The target was a phage baseplate plug family protein from Serratia fonticola: MNIREIPLTPVNQQFTISLGEKVVNMRILWRDAAGWVLDLTDETGGMLAAGLPLVPGANLLGQFRHLGINGMLVIASDVVAEEYPTQNNLGISSHLYFVEV

The starting binder was an antibody Fv: VH: EVKLVESGGGLVKLGGSLKLSCAASGFNLLSSVMSWVRQTPEKRLELVAAIILIVDYTYYPDTVKGLFTISRDNAKNTLYLQMSRLKSEDTALYYCTRSTPYSGTRAKKAYWGQGTSVTVSS VL: DIVLTQSTSSLSASLGDRVTITCRASQDISNYLSWYQQRPDGTVKLLIYYASRLASGVPSRFSGSGSGTDYSLTITNLEQEDIATYFCQQDKRNDPTTFGGGTKLEIK

This is the structural model for those sequences.
Amino acid sequence: MNIREIPLTPVNQQFTISLGEKVVNMRILWRDAAGWVLDLTDETGGMLAAGLPLVPGANLLGQFRHLGINGMLVIASDVVAEEYPTQNNLGISSHLYFVEV
Amino acid sequence: EVKLVESGGGLVKLGGSLKLSCAASGFNLLSSVMSWVRQTPEKRLELVAAIILIVDYTYYPDTVKGLFTISRDNAKNTLYLQMSRLKSEDTALYYCTRSTPYSGTRAKKAYWGQGTSVTVSS
Amino acid sequence: DIVLTQSTSSLSASLGDRVTITCRASQDISNYLSWYQQRPDGTVKLLIYYASRLASGVPSRFSGSGSGTDYSLTITNLEQEDIATYFCQQDKRNDPTTFGGGTKLEIK
Repeated sequence: MNIREIPLTPVNQQFTISLGEKVVNMRILWRDAAGWVLDLTDETGGMLAAGLPLVPGANLLGQFRHLGINGMLVIASDVVAEEYPTQNNLGISSHLYFVEV
Repeated sequence: EVKLVESGGGLVKLGGSLKLSCAASGFNLLSSVMSWVRQTPEKRLELVAAIILIVDYTYYPDTVKGLFTISRDNAKNTLYLQMSRLKSEDTALYYCTRSTPYSGTRAKKAYWGQGTSVTVSS
Repeated sequence: DIVLTQSTSSLSASLGDRVTITCRASQDISNYLSWYQQRPDGTVKLLIYYASRLASGVPSRFSGSGSGTDYSLTITNLEQEDIATYFCQQDKRNDPTTFGGGTKLEIK
């Protein structure tokens, strides 16, 4: 078990990252009422997971164990009073972590 | 300011029990890897318990599995190590430690308390 | 478990010297290697993480290098406060994280 931070900023962003042994393209977009939303695609642009809200308290990949990603994506805040990621705190006090099994 | 203060060590007989405490301040336990690391009289450092709170993961090496239990009280921001059926090889200085996840833009931070001494005697 | 070996258990040097302490891992740890200073009073401080990154508040006379299985800590311009035991730690795995046997540095 190991935990790493995926560095984010409070802007729409897209980048390639290794989640365990699997290379994915991660896209994070602000969707107004839905908040921050995560999409994952493979190296060829194939959709792996789409429309995942960045919400604390659960593994964001909980319904996607079939993707062969040996780990969990979780978001958590450094500040108890700011539990959810916002337009102003993403990557500042609200952090995305990958926990590799 | 991040601070870790261990307590609860002392002299205990073979087969006895102790509960160590680690009072934490200045940070949220949830986003940390919290550990108990002991330093033996031979000066070797050994992990004896770890917890990654955000995913409710605990780890114990085989040498103490079933004998030591890590736990927490979030209201008190305190980490515990319950030790049972203590053996002479459990004699050590017990440190509470905190490690933070890091990235290319966020530095690793690691904090160690001063340690609490446990001596197991016959 | 990932075994870390510090081949030198103690060394003696003079003020102002340069010293290098080595750490070898039993398998590739991909730069997930930290260096800690334990002072004689038992206080432990992070010096280096990710093989070569300087921790906050640590003087630049400390540096780390290496990759794969072979890593080193270099201390230049030795000062009296550098009397300590130096441990490497791998944080590639937290179940368990493991430590080297330590290298005790004395100033003669």

The site combined the target's N-terminal stretch, M1 to P7, with hydrophobic strand residues including M72, V74, Y97 and V99, and its C-terminal end. Heavy-chain CDR-H2 covered the hydrophobic patch, CDR-H3 lay along the N-terminal strand, and light-chain CDR-L3 reached both termini. Numbering here is sequential along each chain. Nothing was measured in a lab: all structures and binding effects were a model's predictions. Each variant was compared with the baseline, the best design up to that point.

Replacing S with T at heavy-chain position 103 was expected to hurt badly. Serine had rested against target E5 and P7, while threonine kept only E5. Its branch near the backbone may have fitted this part of CDR-H3 poorly.

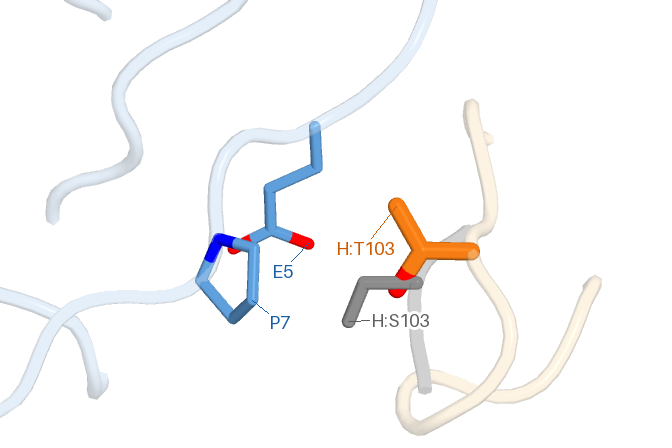
Heavy-chain S to T at position 103 beside target E5 and P7, with the old side chain gray, the new orange and target residues blue. The close-ups each come from a single predicted structure, whose polar contacts are dashed; the text follows the consensus of the predictions, so the two can differ.

Light-chain R to K at position 93 was expected to help, and joined the baseline. Arginine had hydrogen-bonded to the backbone of target V101; lysine instead lay against target E100 and formed a salt bridge. That charge pairing may have contributed, although heavy-chain contacts also rearranged.

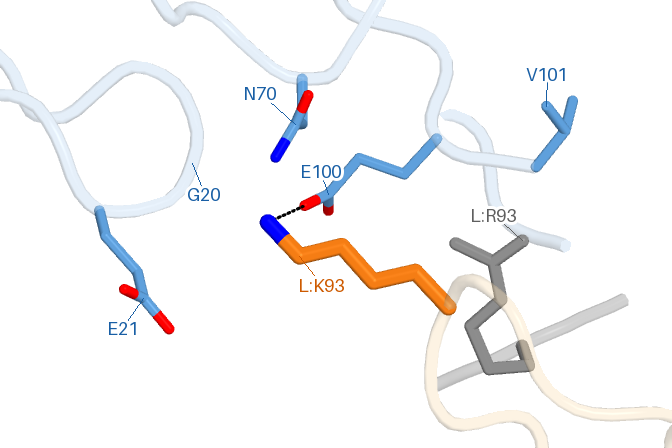
Light-chain R to K at position 93, old binder overlaid on the new pose, with target E21, N70, E100 and V101.

Heavy-chain P to T at position 101 was predicted to hurt greatly. Both residues touched target I3 and Y97, but neighboring heavy-chain Y102 lost its contact with target R4. Proline's rigidity perhaps supported the loop in this particular sequence.

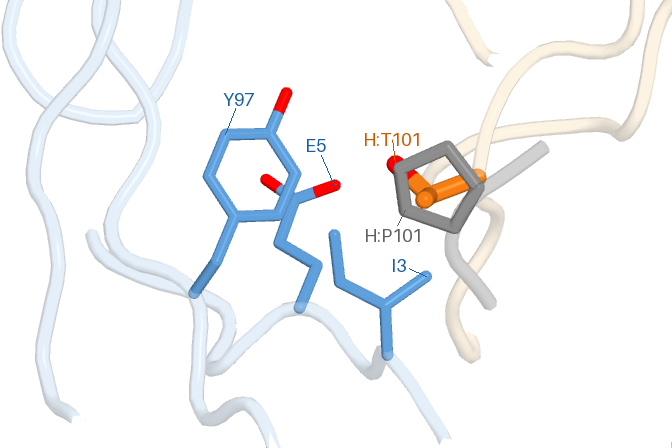
Heavy-chain P to T at position 101, with target I3, E5 and Y97.

Little change was expected from heavy-chain Y to L at position 59, so the baseline stood. Either side chain contacted target M1, suggesting that the aromatic ring was dispensable.

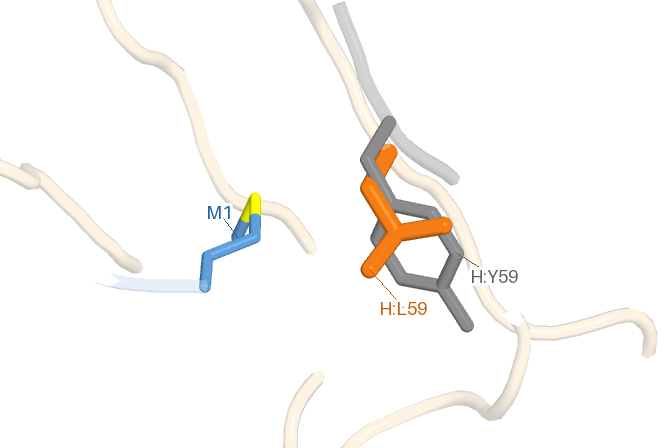
Heavy-chain Y to L at position 59, beside target M1.

Heavy-chain Y to F at position 102 was expected to hurt. Tyrosine had leaned on target R4 and made backbone hydrogen bonds with I3 and E5. Phenylalanine lost the I3 bond, so the missing hydroxyl may have indirectly affected how the backbone sat.

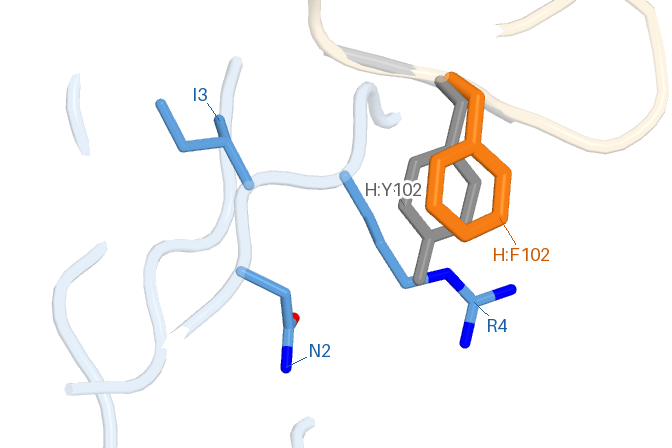
Heavy-chain Y to F at position 102, with target N2, I3 and R4.

Another replacement there, heavy-chain Y to L at position 102, was expected to hurt severely. Leucine kept only the backbone bond to target E5, and the binder shifted. A flat ring probably supported target R4 and the strand pairing better than a shorter aliphatic group.

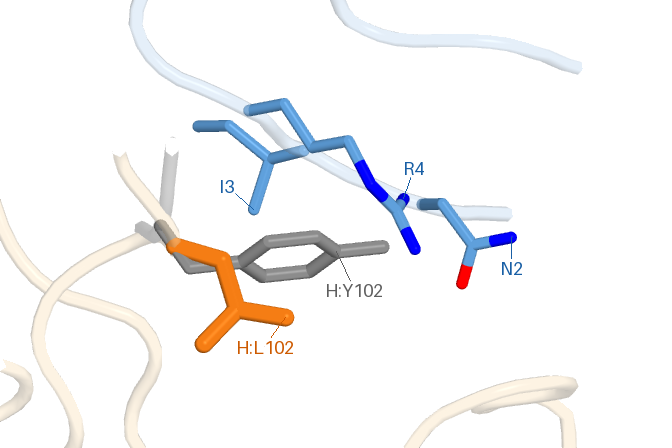
Heavy-chain Y to L at position 102, with target N2, I3 and R4.

A variant combining heavy-chain S to N at position 31, heavy-chain Y to I at position 102 and light-chain K to R at position 93 was predicted to hurt badly. Asparagine traded contact with target Y97 for hydrogen bonds to S77 and D78, and arginine preserved the salt bridge to target E100. Isoleucine lost tyrosine's backbone bonds and only grazed the strand, a plausible cause that this combination could not isolate.

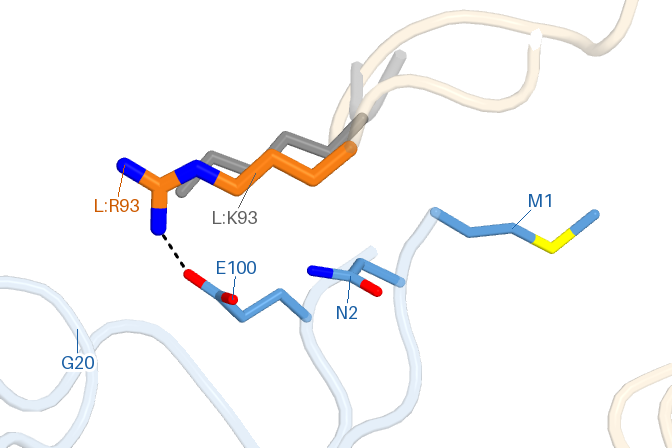
Light-chain K to R at position 93, old binder overlaid on the new pose, with target M1, N2, G20 and E100.

Light-chain D to T at position 95 was expected to help and was carried forward. Neither residue touched the target consistently, so direct contacts did not explain the gain. Elsewhere, heavy-chain Y102 settled against target I3, while light-chain N94 lost its backbone bond to target V101.

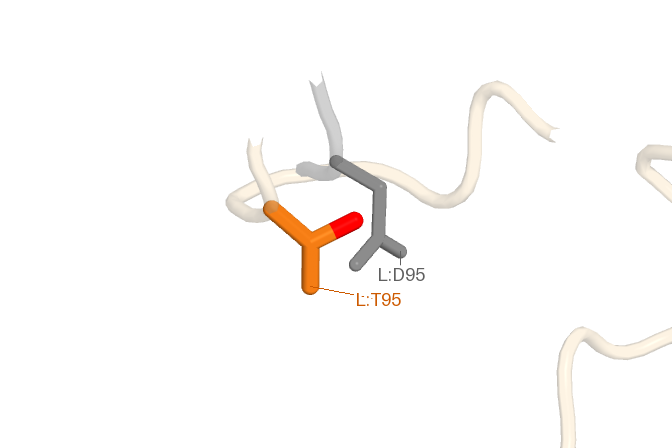
Light-chain D to T at position 95, with no target residue near enough to draw.

Together, heavy-chain P to T at position 101, heavy-chain G to D at position 104 and light-chain T to K at position 97 were expected to help, and all entered the baseline. Position 101 still met target I3 and Y97, and position 104 still had no lasting contact. Light-chain K97 pressed against target M1, which threonine had only brushed, and hydrogen-bonded to the V101 backbone. Light-chain N94 also gained bonds to target N70 and V101. Since heavy-chain T101 had fared poorly alone, its new context apparently compensated, though no single replacement could be credited.

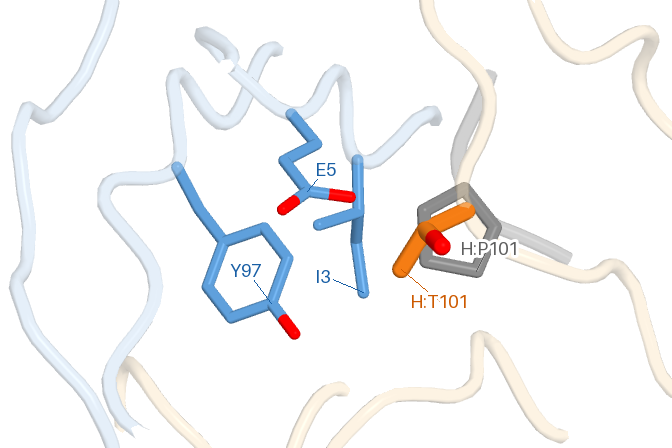
Heavy-chain P to T at position 101, near target I3, E5 and Y97.

Heavy-chain L to V at position 30, I to W at position 54 and V to L at position 55 were jointly expected to hurt greatly. Position 30 lost a glancing contact with target S77. Tryptophan reached target A76, but both enlarged side chains lost V99, as did heavy-chain I52. The hydrophobic patch may have been too snug for extra bulk.

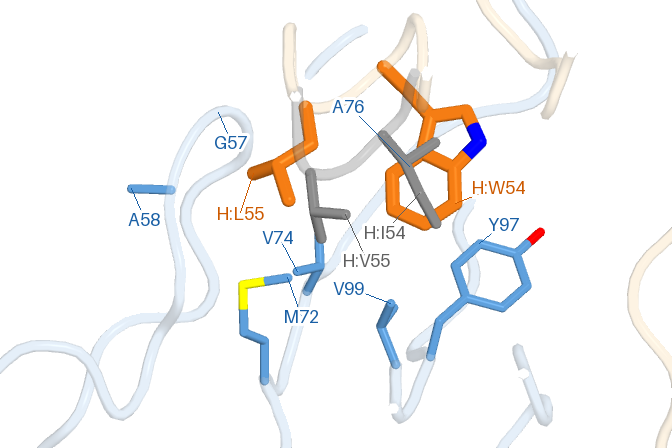
Heavy-chain I to W at position 54 and V to L at position 55, with target M72, V74, A76, Y97 and V99.

Heavy-chain R to Q at position 106 was expected to make little difference and was not kept. Glutamine gave up arginine's salt bridge to target E5 and found no stable partner. That bridge apparently added little, as often happens when water competes for charges.

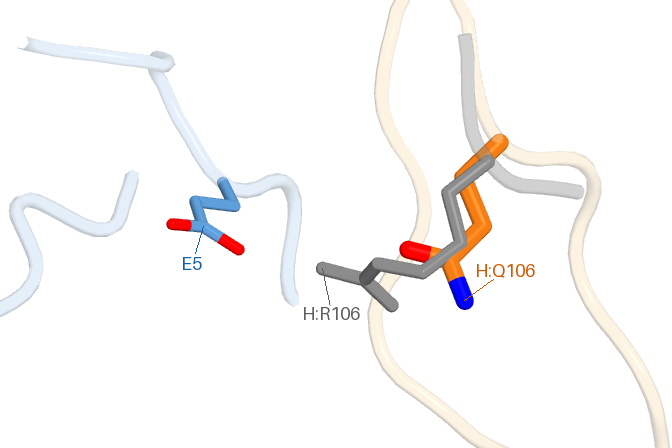
Heavy-chain R to Q at position 106, beside target E5.

Light-chain N to M at position 94 was predicted to hurt severely. Asparagine had hydrogen-bonded to target N70 and paired backbones with V101. Methionine instead bonded to the target M1 backbone and touched I3 in a shifted pose, suggesting that the small polar residue had helped position the binder.

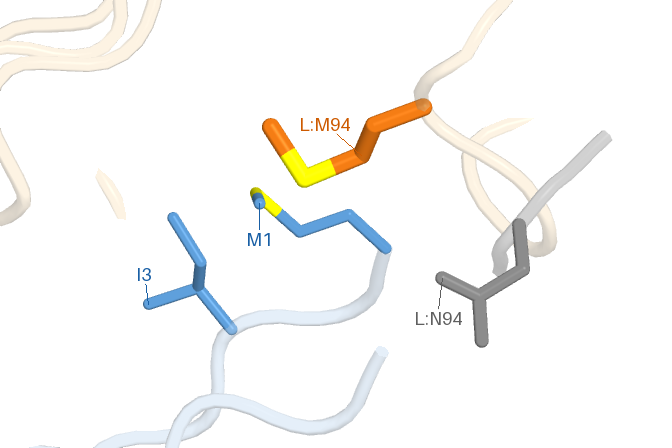
Light-chain N to M at position 94, old binder overlaid on the new pose, with target M1 and I3.

With heavy-chain S to V at position 103, binding was expected to suffer badly. Serine had sat against target P7, whereas valine only skimmed E5 and P7, and CDR-H2 lost contacts with target I3. Valine branches as threonine does, strengthening the case for a shape mismatch.

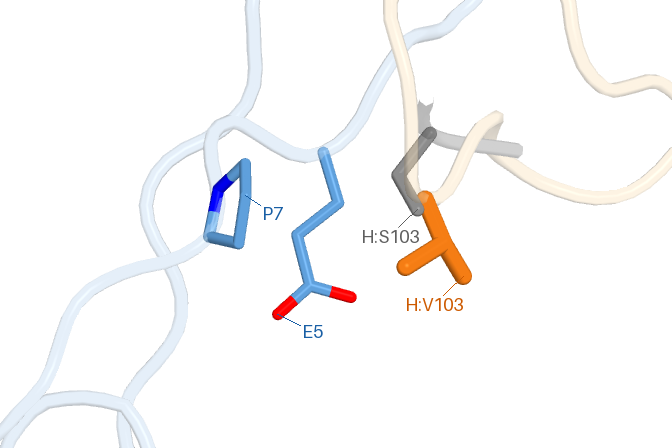
Heavy-chain S to V at position 103, with target E5 and P7.

Heavy-chain V to E at position 33, I to E at position 52 and Y to N at position 102 were together expected to hurt greatly. The original residues had enclosed target M1 through R4. No reliable pose emerged, so the new contacts were unknown, but placing charges against hydrophobic M1 and I3 was probably costly.

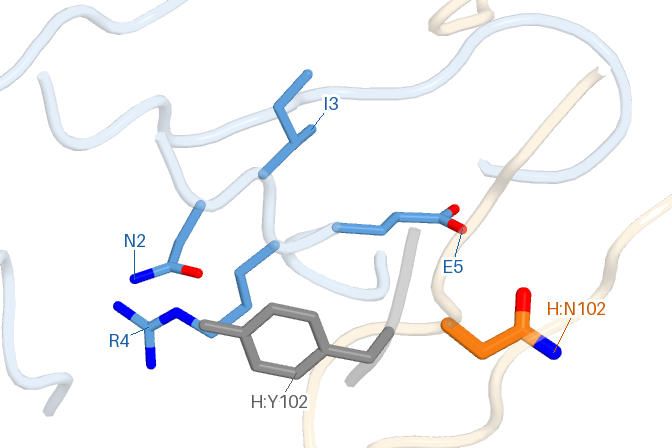
Heavy-chain Y to N at position 102, with target N2, I3, R4 and E5.

Combining heavy-chain S to K at position 32, heavy-chain V to L at position 33 and light-chain Y to S at position 32 was predicted to hurt substantially. Lysine remained marginal to the interface, like the serine it replaced. Leucine kept target M1 but lost N2 and I3, and the light-chain serine lacked tyrosine's hydrogen bond and packing with target E100. Either loss could have mattered.

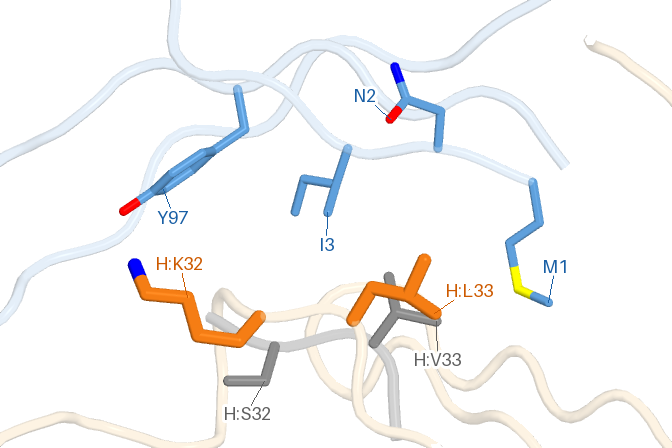
Heavy-chain V to L at position 33 and S to K at position 32, with target M1, N2, I3 and Y97.

Heavy-chain N to K at position 28 was expected neither to help nor to hurt, leaving the baseline unchanged. Both residues scarcely reached target D78, so the added positive charge apparently found no useful pairing.

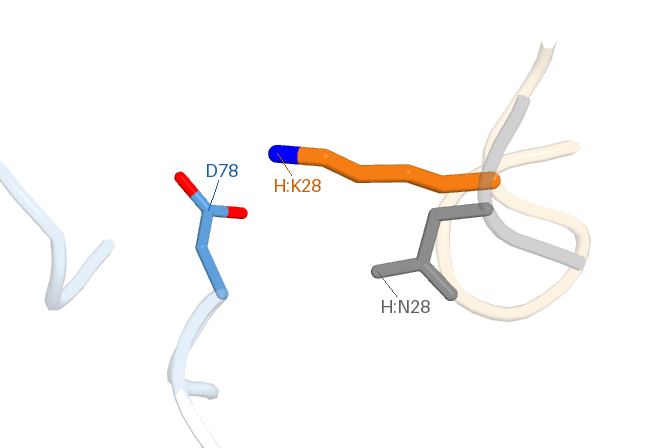
Heavy-chain N to K at position 28, beside target D78.

Heavy-chain T to D at position 101 was expected to hurt badly. Threonine had nestled against target I3 and Y97, while aspartate made only faint contact with I3 and R4. A carboxylate likely suited this largely hydrophobic spot poorly.

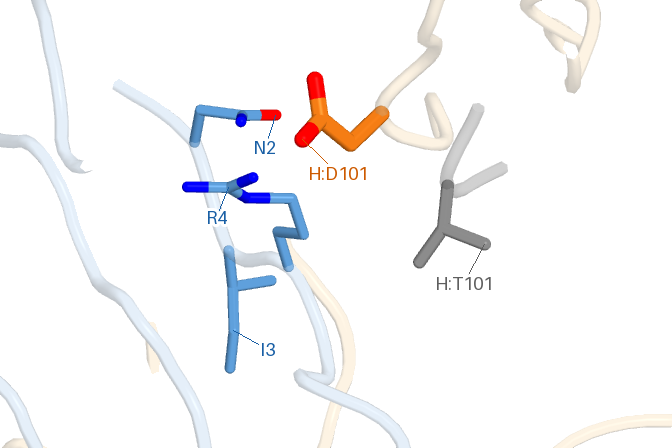
Heavy-chain T to D at position 101, old binder overlaid on the new pose, with target N2, I3 and R4.

The best design overall carried heavy-chain T101 and D104 with light-chain K93, T95 and K97. Its interface was confidently modelled, and it was predicted to bind far better than the start: VH: EVKLVESGGGLVKLGGSLKLSCAASGFNLLSSVMSWVRQTPEKRLELVAAIILIVDYTYYPDTVKGLFTISRDNAKNTLYLQMSRLKSEDTALYYCTRSTTYSDTRAKKAYWGQGTSVTVSS VL: DIVLTQSTSSLSASLGDRVTITCRASQDISNYLSWYQQRPDGTVKLLIYYASRLASGVPSRFSGSGSGTDYSLTITNLEQEDIATYFCQQDKKNTPKTFGGGTKLEIK

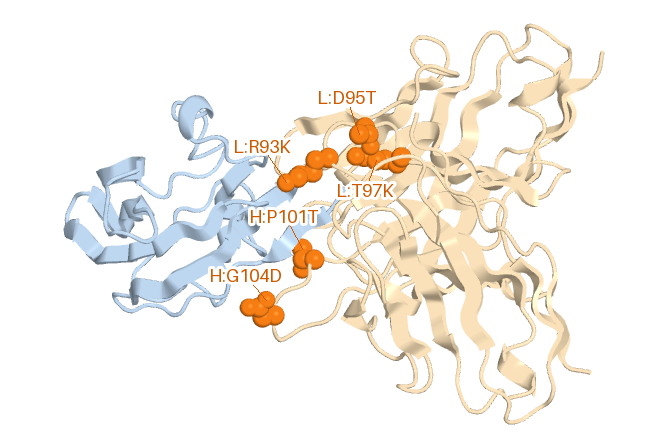
The final complex, with the target pale blue, the binder pale orange and side chains differing from the start as orange spheres.

The predictions favored compact hydrophobic residues at heavy-chain positions 33, 52, 54 and 55, covering target M1, I3, M72, V74 and V99, although these positions were only varied in combinations. Along the target's N-terminal strand, they favored an uncharged residue at heavy-chain 101 (proline or threonine, depending on context), tyrosine at 102 with its backbone paired to the strand, and small, unbranched serine at 103.

On the light chain, they favored a polar network around the target's C-terminus: K93 and Y32 at target E100, N94 at target N70 and V101, and K97 linking target V101 and M1. Threonine was preferred to aspartate at light-chain 95. Heavy-chain positions 28, 59 and 106 tolerated the replacements tried. The predictions argued against charge or extra bulk on the hydrophobic patch, losing the ring at heavy-chain 102, branching at heavy-chain 103, and methionine at light-chain 94.